# Mutational analysis of a nanobody against a helix-turn-helix regulator

The target was a helix-turn-helix transcriptional regulator from Microbacteriaceae.

Target sequence: MSATEATAGTNTIRRSEDLPDWATRDEVAQYTGVAPQTLARWVTEKRGPRVTRFGGRAVRYARTDVLEWIDAQRKASA

Starting nanobody, numbered sequentially along the chain: DVQLQASGGGSVQAGGSLRLSCVASQNISRFINLGWYRQVPGSQRERVALILGFLTEYAGSVEGRFTISRDNAKNSIYLQMNNLKPEDSAVYYCRAGSDDDYWGQGTQVTVSS

Computed backbone of the complex, before any changes:
Amino acid sequence: MSATEATAGTNTIRRSEDLPDWATRDEVAQYTGVAPQTLARWVTEKRGPRVTRFGGRAVRYARTDVLEWIDAQRKASA
Amino acid sequence: DVQLQASGGGSVQAGGSLRLSCVASQNISRFINLGWYRQVPGSQRERVALILGFLTEYAGSVEGRFTISRDNAKNSIYLQMNNLKPEDSAVYYCRAGSDDDYWGQGTQVTVSS
């Protein structure tokens, strides 16, 4: 994580290294350019980046799952 | 369903510039894959430029000369083509997709020497 001492306040996700190890949906939306509601719908449709649920209802995206999904999209579009 | 309208092609002399536009009938934030492809008659369609979020990728033959961009507010994808060469002559197609692929009708670019 290349964040400064203000990591909790960093809202700009422009590069893969800016994604935290466990990204929120909004952080993934910022990185991918896909609207948060589309990412949410993809979860219901069993597509898009893999989600991980922590106890209760907390949902996060592992950084590695997002990057693997992006790579798959790149390869599929060749 | 989703329709893409490509425009901006035309004839230009080598060294010139063109800007292609592709307008989608729905929000492009619904798609992960946004791109431009080109095809010369008798050849397979080839990927020229791709946007995946903030990741952009270009064919080696156009690197440094072409720039893909998007404007979500206008539901549009652009290809700025600079320093055009005769070998860039082709029909250019825009693409938007996730699981489903949508293609524009194409716009002809002709570069004369």

All structures and binding outcomes are predictions drawn from a modeled interface, not measurements.

## 1. S29→T

S29→T in CDR1 was predicted to be beneficial and was carried forward as the parent sequence. Serine had made a backbone-to-backbone hydrogen bond with target A35. Threonine kept that bond and also packed against A35, suggesting that its extra methyl group suited this nonpolar stretch of target loop.

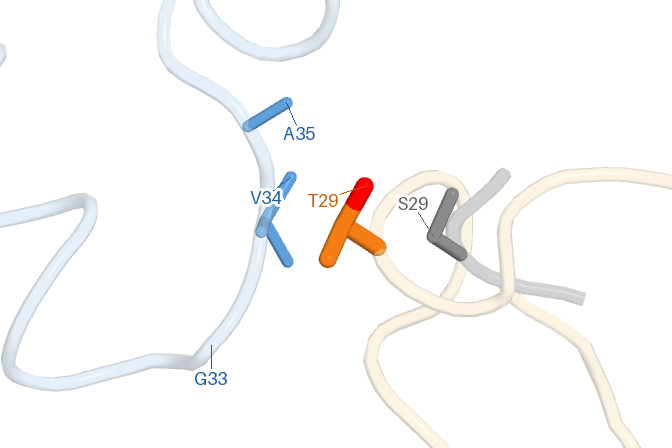
S29→T, with the old side chain in gray, the new one in orange and target G33, V34 and A35 in blue. Only one of the repeated predictions is pictured each time, with dashes for its possible hydrogen bonds; some don't hold up in repeat predictions, and the text doesn't count them.

## 2. L55→Y

In CDR2, L55→Y was predicted to be neutral and was not adopted. Leucine had only grazed target R74, whereas tyrosine rested against it. Binder I32 also gained contact with target W42, and binder R47 with target S77 and A78. The contacts did not explain why these additions brought no benefit.

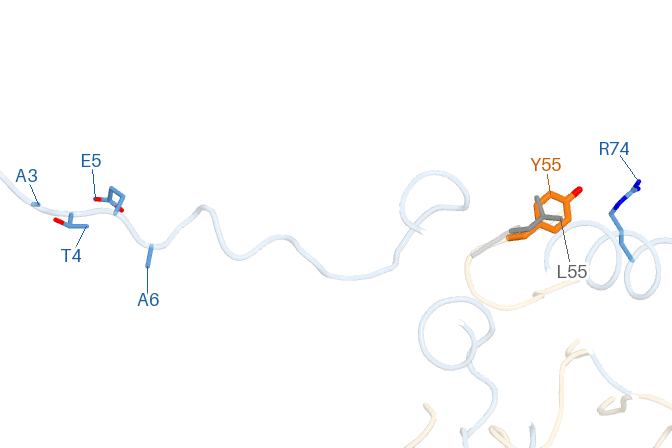
L55→Y with target A3, T4, E5, A6 and R74.

## 3. N33→P

The CDR1 mutation N33→P was superior by the score and joined T29 in the parent sequence. Both residues only brushed target Q73 and S77, but contacts shifted elsewhere. Binder I32 traded target I70 and Q73 for W42, binder L50 met target R74, and binder S98 gained a hydrogen bond to target Q73, while binder F54 left target Y31. Proline restricts the backbone, so it may have acted through loop shape.

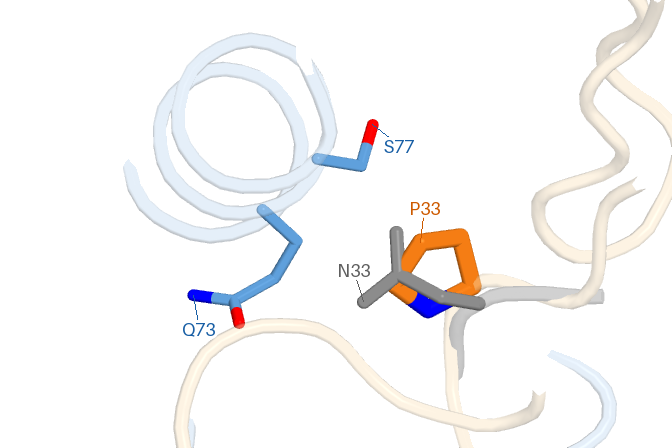
N33→P beside target Q73 and S77.

## 4. G53→A

G53→A in CDR2 was expected to reduce affinity and was discarded. Glycine's main-chain hydrogen bond with target T32 gave way to alanine packing on target Y31. New contacts from binder L52 to target I70 and from binder F54 to target Y31 did not compensate. Even a methyl group probably hindered the close approach of the two backbones.

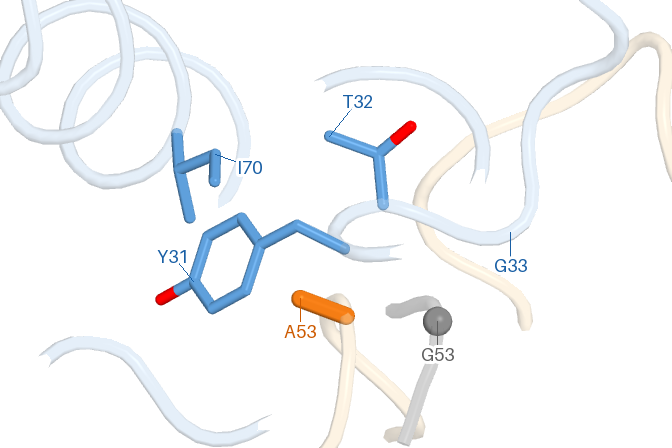
G53→A with target Y31, T32, G33 and I70.

## 5. R95→S

With R95→S in CDR3, the nanobody was far less likely to bind, by the model, so arginine stayed. It had hydrogen bonded to the backbone of target S77, whereas serine, presumably too short, made no lasting contact. Binder I32 also lost target W42, and binder S98 lost target Q73 and S77, suggesting that the arginine helped position other parts of the interface.

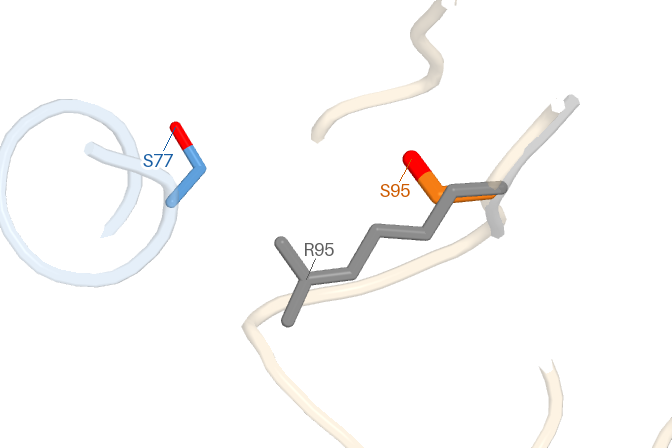
R95→S near target S77.

## 6. G53→T

G53→T was predicted to be strongly deleterious and was rejected. The variant could not be placed reliably on the target, leaving its contacts unknown. Taken with alanine, it suggested that the backbone pairing with target T32 left little room for a side chain, especially a branched one.

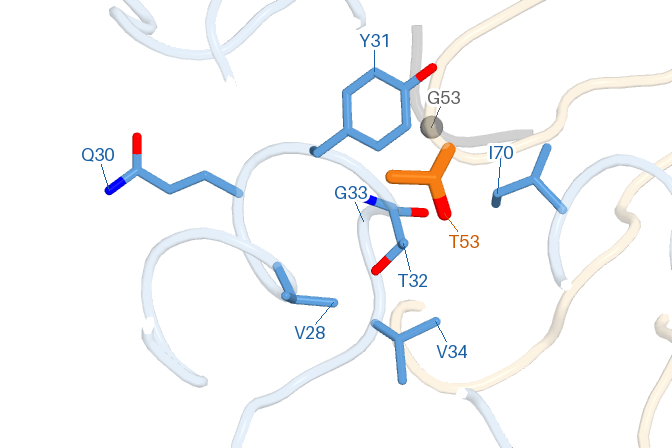
G53→T laid onto the earlier design's pose, with target residues including Y31, T32, G33 and I70.

## 7. L52→I

L52→I in CDR2 was expected to enhance affinity and entered the parent sequence alongside T29 and P33. Leucine had lain against target Q73 and R74, while isoleucine packed on target I70. Binder P33 gained contact with target S77, and binder E57 lost its packing on target R74 but kept their salt bridge. Branching nearer the backbone may have directed the same hydrophobic bulk toward a more suitable, nonpolar partner on the target helix.

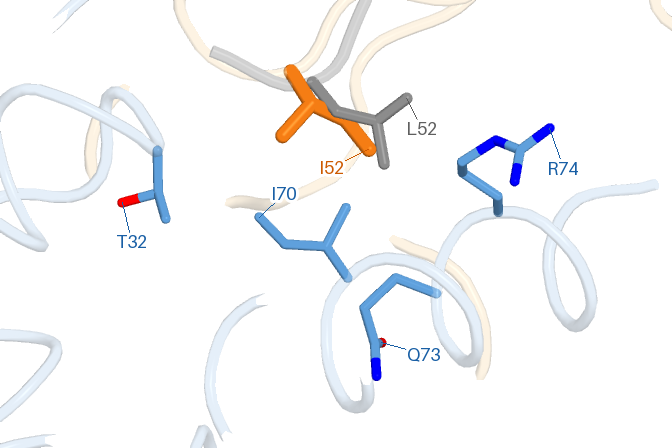
L52→I among target T32, I70, Q73 and R74.

## 8. S98→D

The CDR3 mutation S98→D was far inferior by the score and was dropped. Serine had hydrogen bonded to target Q73 and fitted against target A76 and S77. No dependable binding arrangement emerged for aspartate, whose larger, charged side chain may have been hard to accommodate so close to the helix.

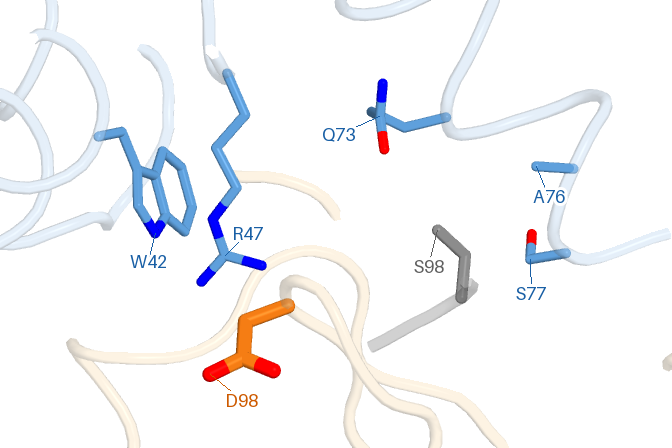
S98→D superimposed on the earlier design's pose, with target W42, R47, Q73, A76 and S77.

## 9. T29→S

The reversion T29→S was expected to hurt, and threonine was retained. In the parent sequence, threonine touched both target V34 and A35. Serine preserved the backbone bond and packing with A35 but lost V34, again pointing to a useful role for the methyl group.

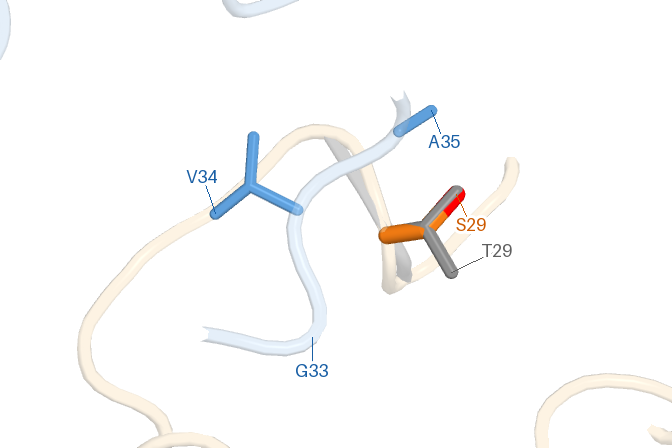
T29→S alongside target G33, V34 and A35.

## 10. F31→M

F31→M in CDR1 was predicted to be deleterious and was not kept. Phenylalanine had scarcely reached target V34, and methionine found no stable partner. However, binder I32 lost target T32, and binder S98 lost target A76 and S77. The ring may therefore have supported the binding loops from within the nanobody.

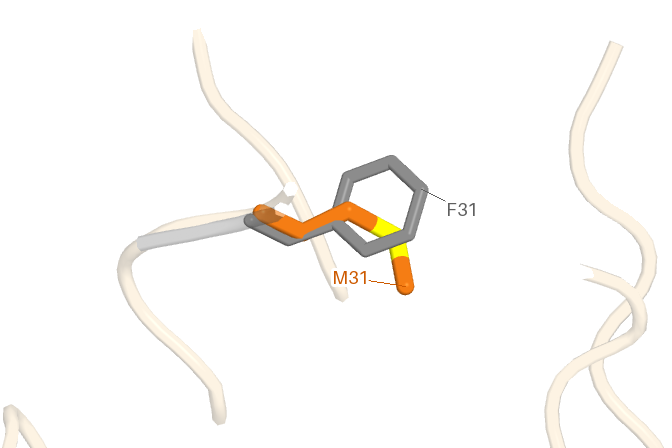
F31→M, with no target residue near enough to be drawn.

## 11. F54→L

In CDR2, F54→L was inferior by the score and was set aside. Phenylalanine had packed on target R14. Leucine touched target I13, R14 and Y31 and added a backbone hydrogen bond with Y31, so the contacts alone did not explain the result. A flat aromatic ring may suit the arginine better than an aliphatic side chain does.

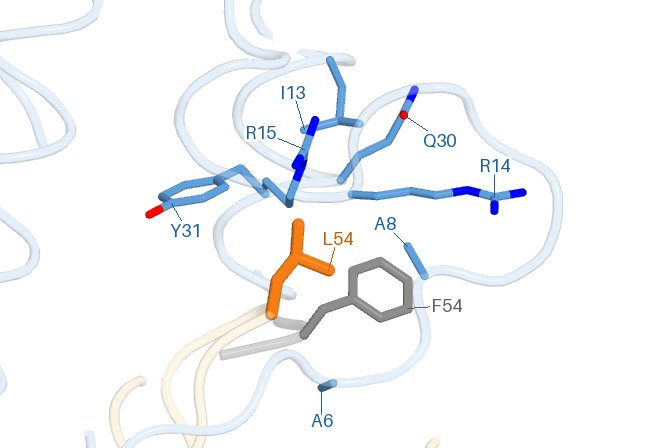
F54→L with target residues including I13, R14 and Y31.

## 12. E57→Q

E57→Q in CDR2 was expected to reduce affinity sharply, and the parent sequence stood. Glutamine still lay against target R74 but could not reproduce glutamate's salt bridge. Binder P33 also lost target S77, and binder S98 lost target A76 and S77. Because the two side chains are similar in size, the missing charge was the likely cause.

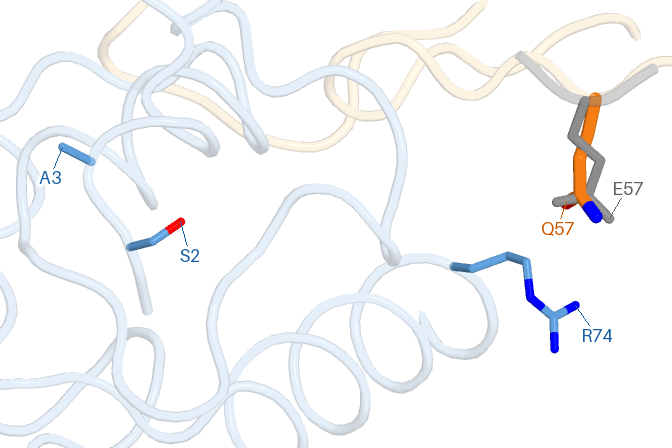
E57→Q with target S2, A3 and R74.

## 13. F54→E

By the model, F54→E made binding far less likely, and it was rejected. Although glutamate could in principle pair with target R14, the nanobody adopted a different pose, in which E54 only skimmed target Q73, A76 and S77. An opposite charge was apparently no substitute for the ring.

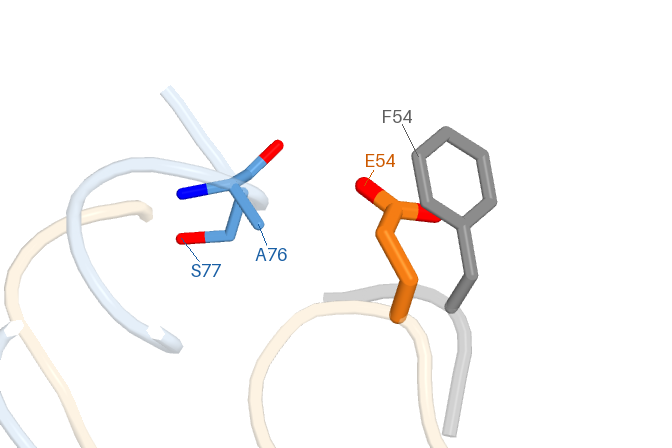
F54→E, with the old binder laid onto the new pose beside target A76 and S77.

## 14. D100→M

D100→M in CDR3 was expected to hurt and was not carried forward. Aspartate had formed a salt bridge with target R47, while methionine made no persistent contact. Binder D99 took over the bridge, but binder I32, P33 and S98 lost contacts with target T32, S77 and Q73, respectively. Recruiting the neighboring aspartate may have disturbed the fit of the loops.

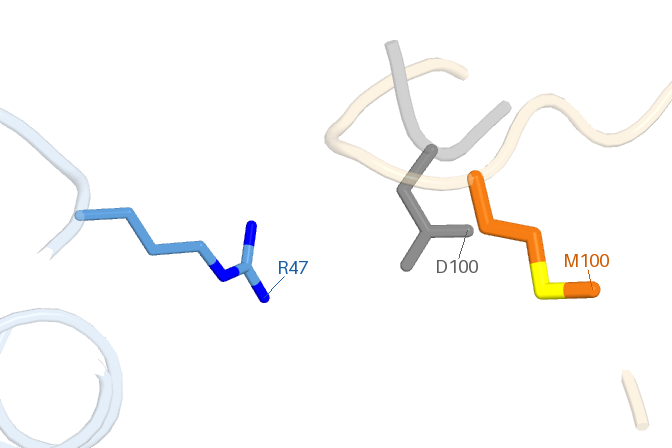
D100→M beside target R47.

## 15. I52→F

I52→F was predicted to be highly deleterious, so isoleucine remained. Whereas isoleucine had nestled against target I70, the phenylalanine variant yielded no trustworthy pose. Since leucine had also been accommodated here, the ring was plausibly too bulky.

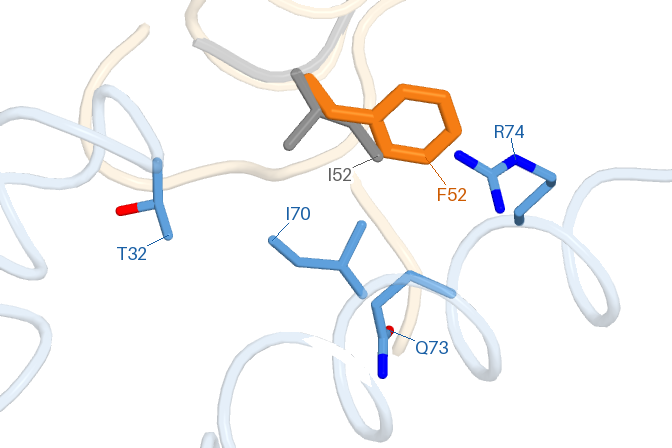
I52→F with target T32, I70, Q73 and R74.

## 16. F54→Y

F54→Y was about equal by the score, leaving the parent sequence unchanged. Tyrosine rested on target R14 as phenylalanine had. This supported a preference for an aromatic ring, perhaps through a cation–π interaction, with the hydroxyl adding little.

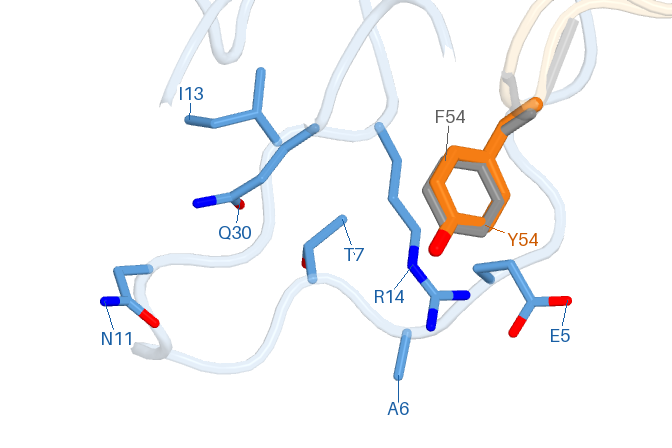
F54→Y with target residues including N11, I13, R14 and Q30.

## 17. F54→G

F54→G was expected to reduce affinity greatly and was discarded. With the side chain that had met target R14 removed, the model found no convincing placement for the nanobody. Lost packing and greater loop flexibility could both have contributed.

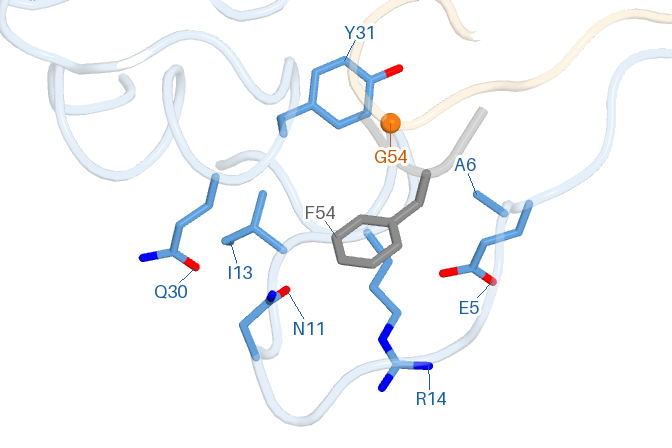
F54→G laid onto the earlier design's pose, with target residues including I13, R14, Q30 and Y31.

## The final design and the target's preferences

The best design arose in round 7 and combined S29→T, N33→P and L52→I. It was far superior to the starting nanobody by the score, and its interface was predicted with confidence.

Final sequence: DVQLQASGGGSVQAGGSLRLSCVASQNITRFIPLGWYRQVPGSQRERVALIIGFLTEYAGSVEGRFTISRDNAKNSIYLQMNNLKPEDSAVYYCRAGSDDDYWGQGTQVTVSS

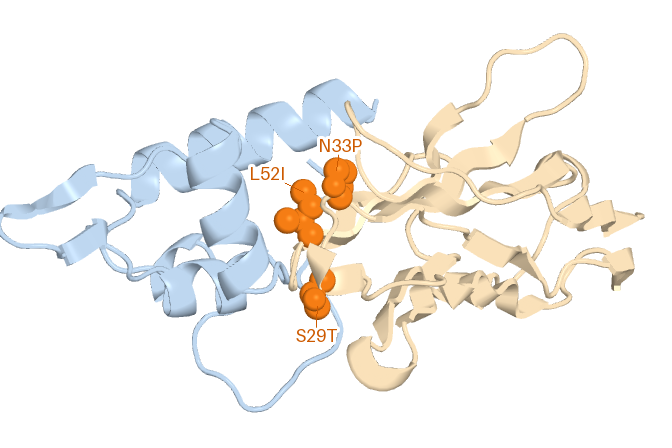
The final complex, with the target in pale blue, the binder in pale orange and the side chains that differ from the start as orange spheres.

The predictions favored a binder that held the target's C-terminal helix through polar contacts: a negative charge at binder position 57 for target R74, a long arginine at 95 for the backbone of target S77, and a small serine at 98 for target Q73. An acidic residue at binder position 100 suited target R47. Binder framework residues Y37 and R47 also hydrogen bonded to the helix, and binder I32 packed among target T32, V34, W42 and W69, although none of those three was varied.

Elsewhere, the model preferred particular shapes on the binder: threonine at 29 against target V34 and A35, isoleucine at 52 against target I70, glycine at 53 beside target T32, and an aromatic ring at 54 on target R14. Phenylalanine at 31 and proline at 33 were favored despite little direct contact, possibly as loop supports. The predictions argued against adding a side chain at 53, a ring at 52 or an acid at 98, against removing the ring at 54, and against losing the charged residues at 57, 95 and 100.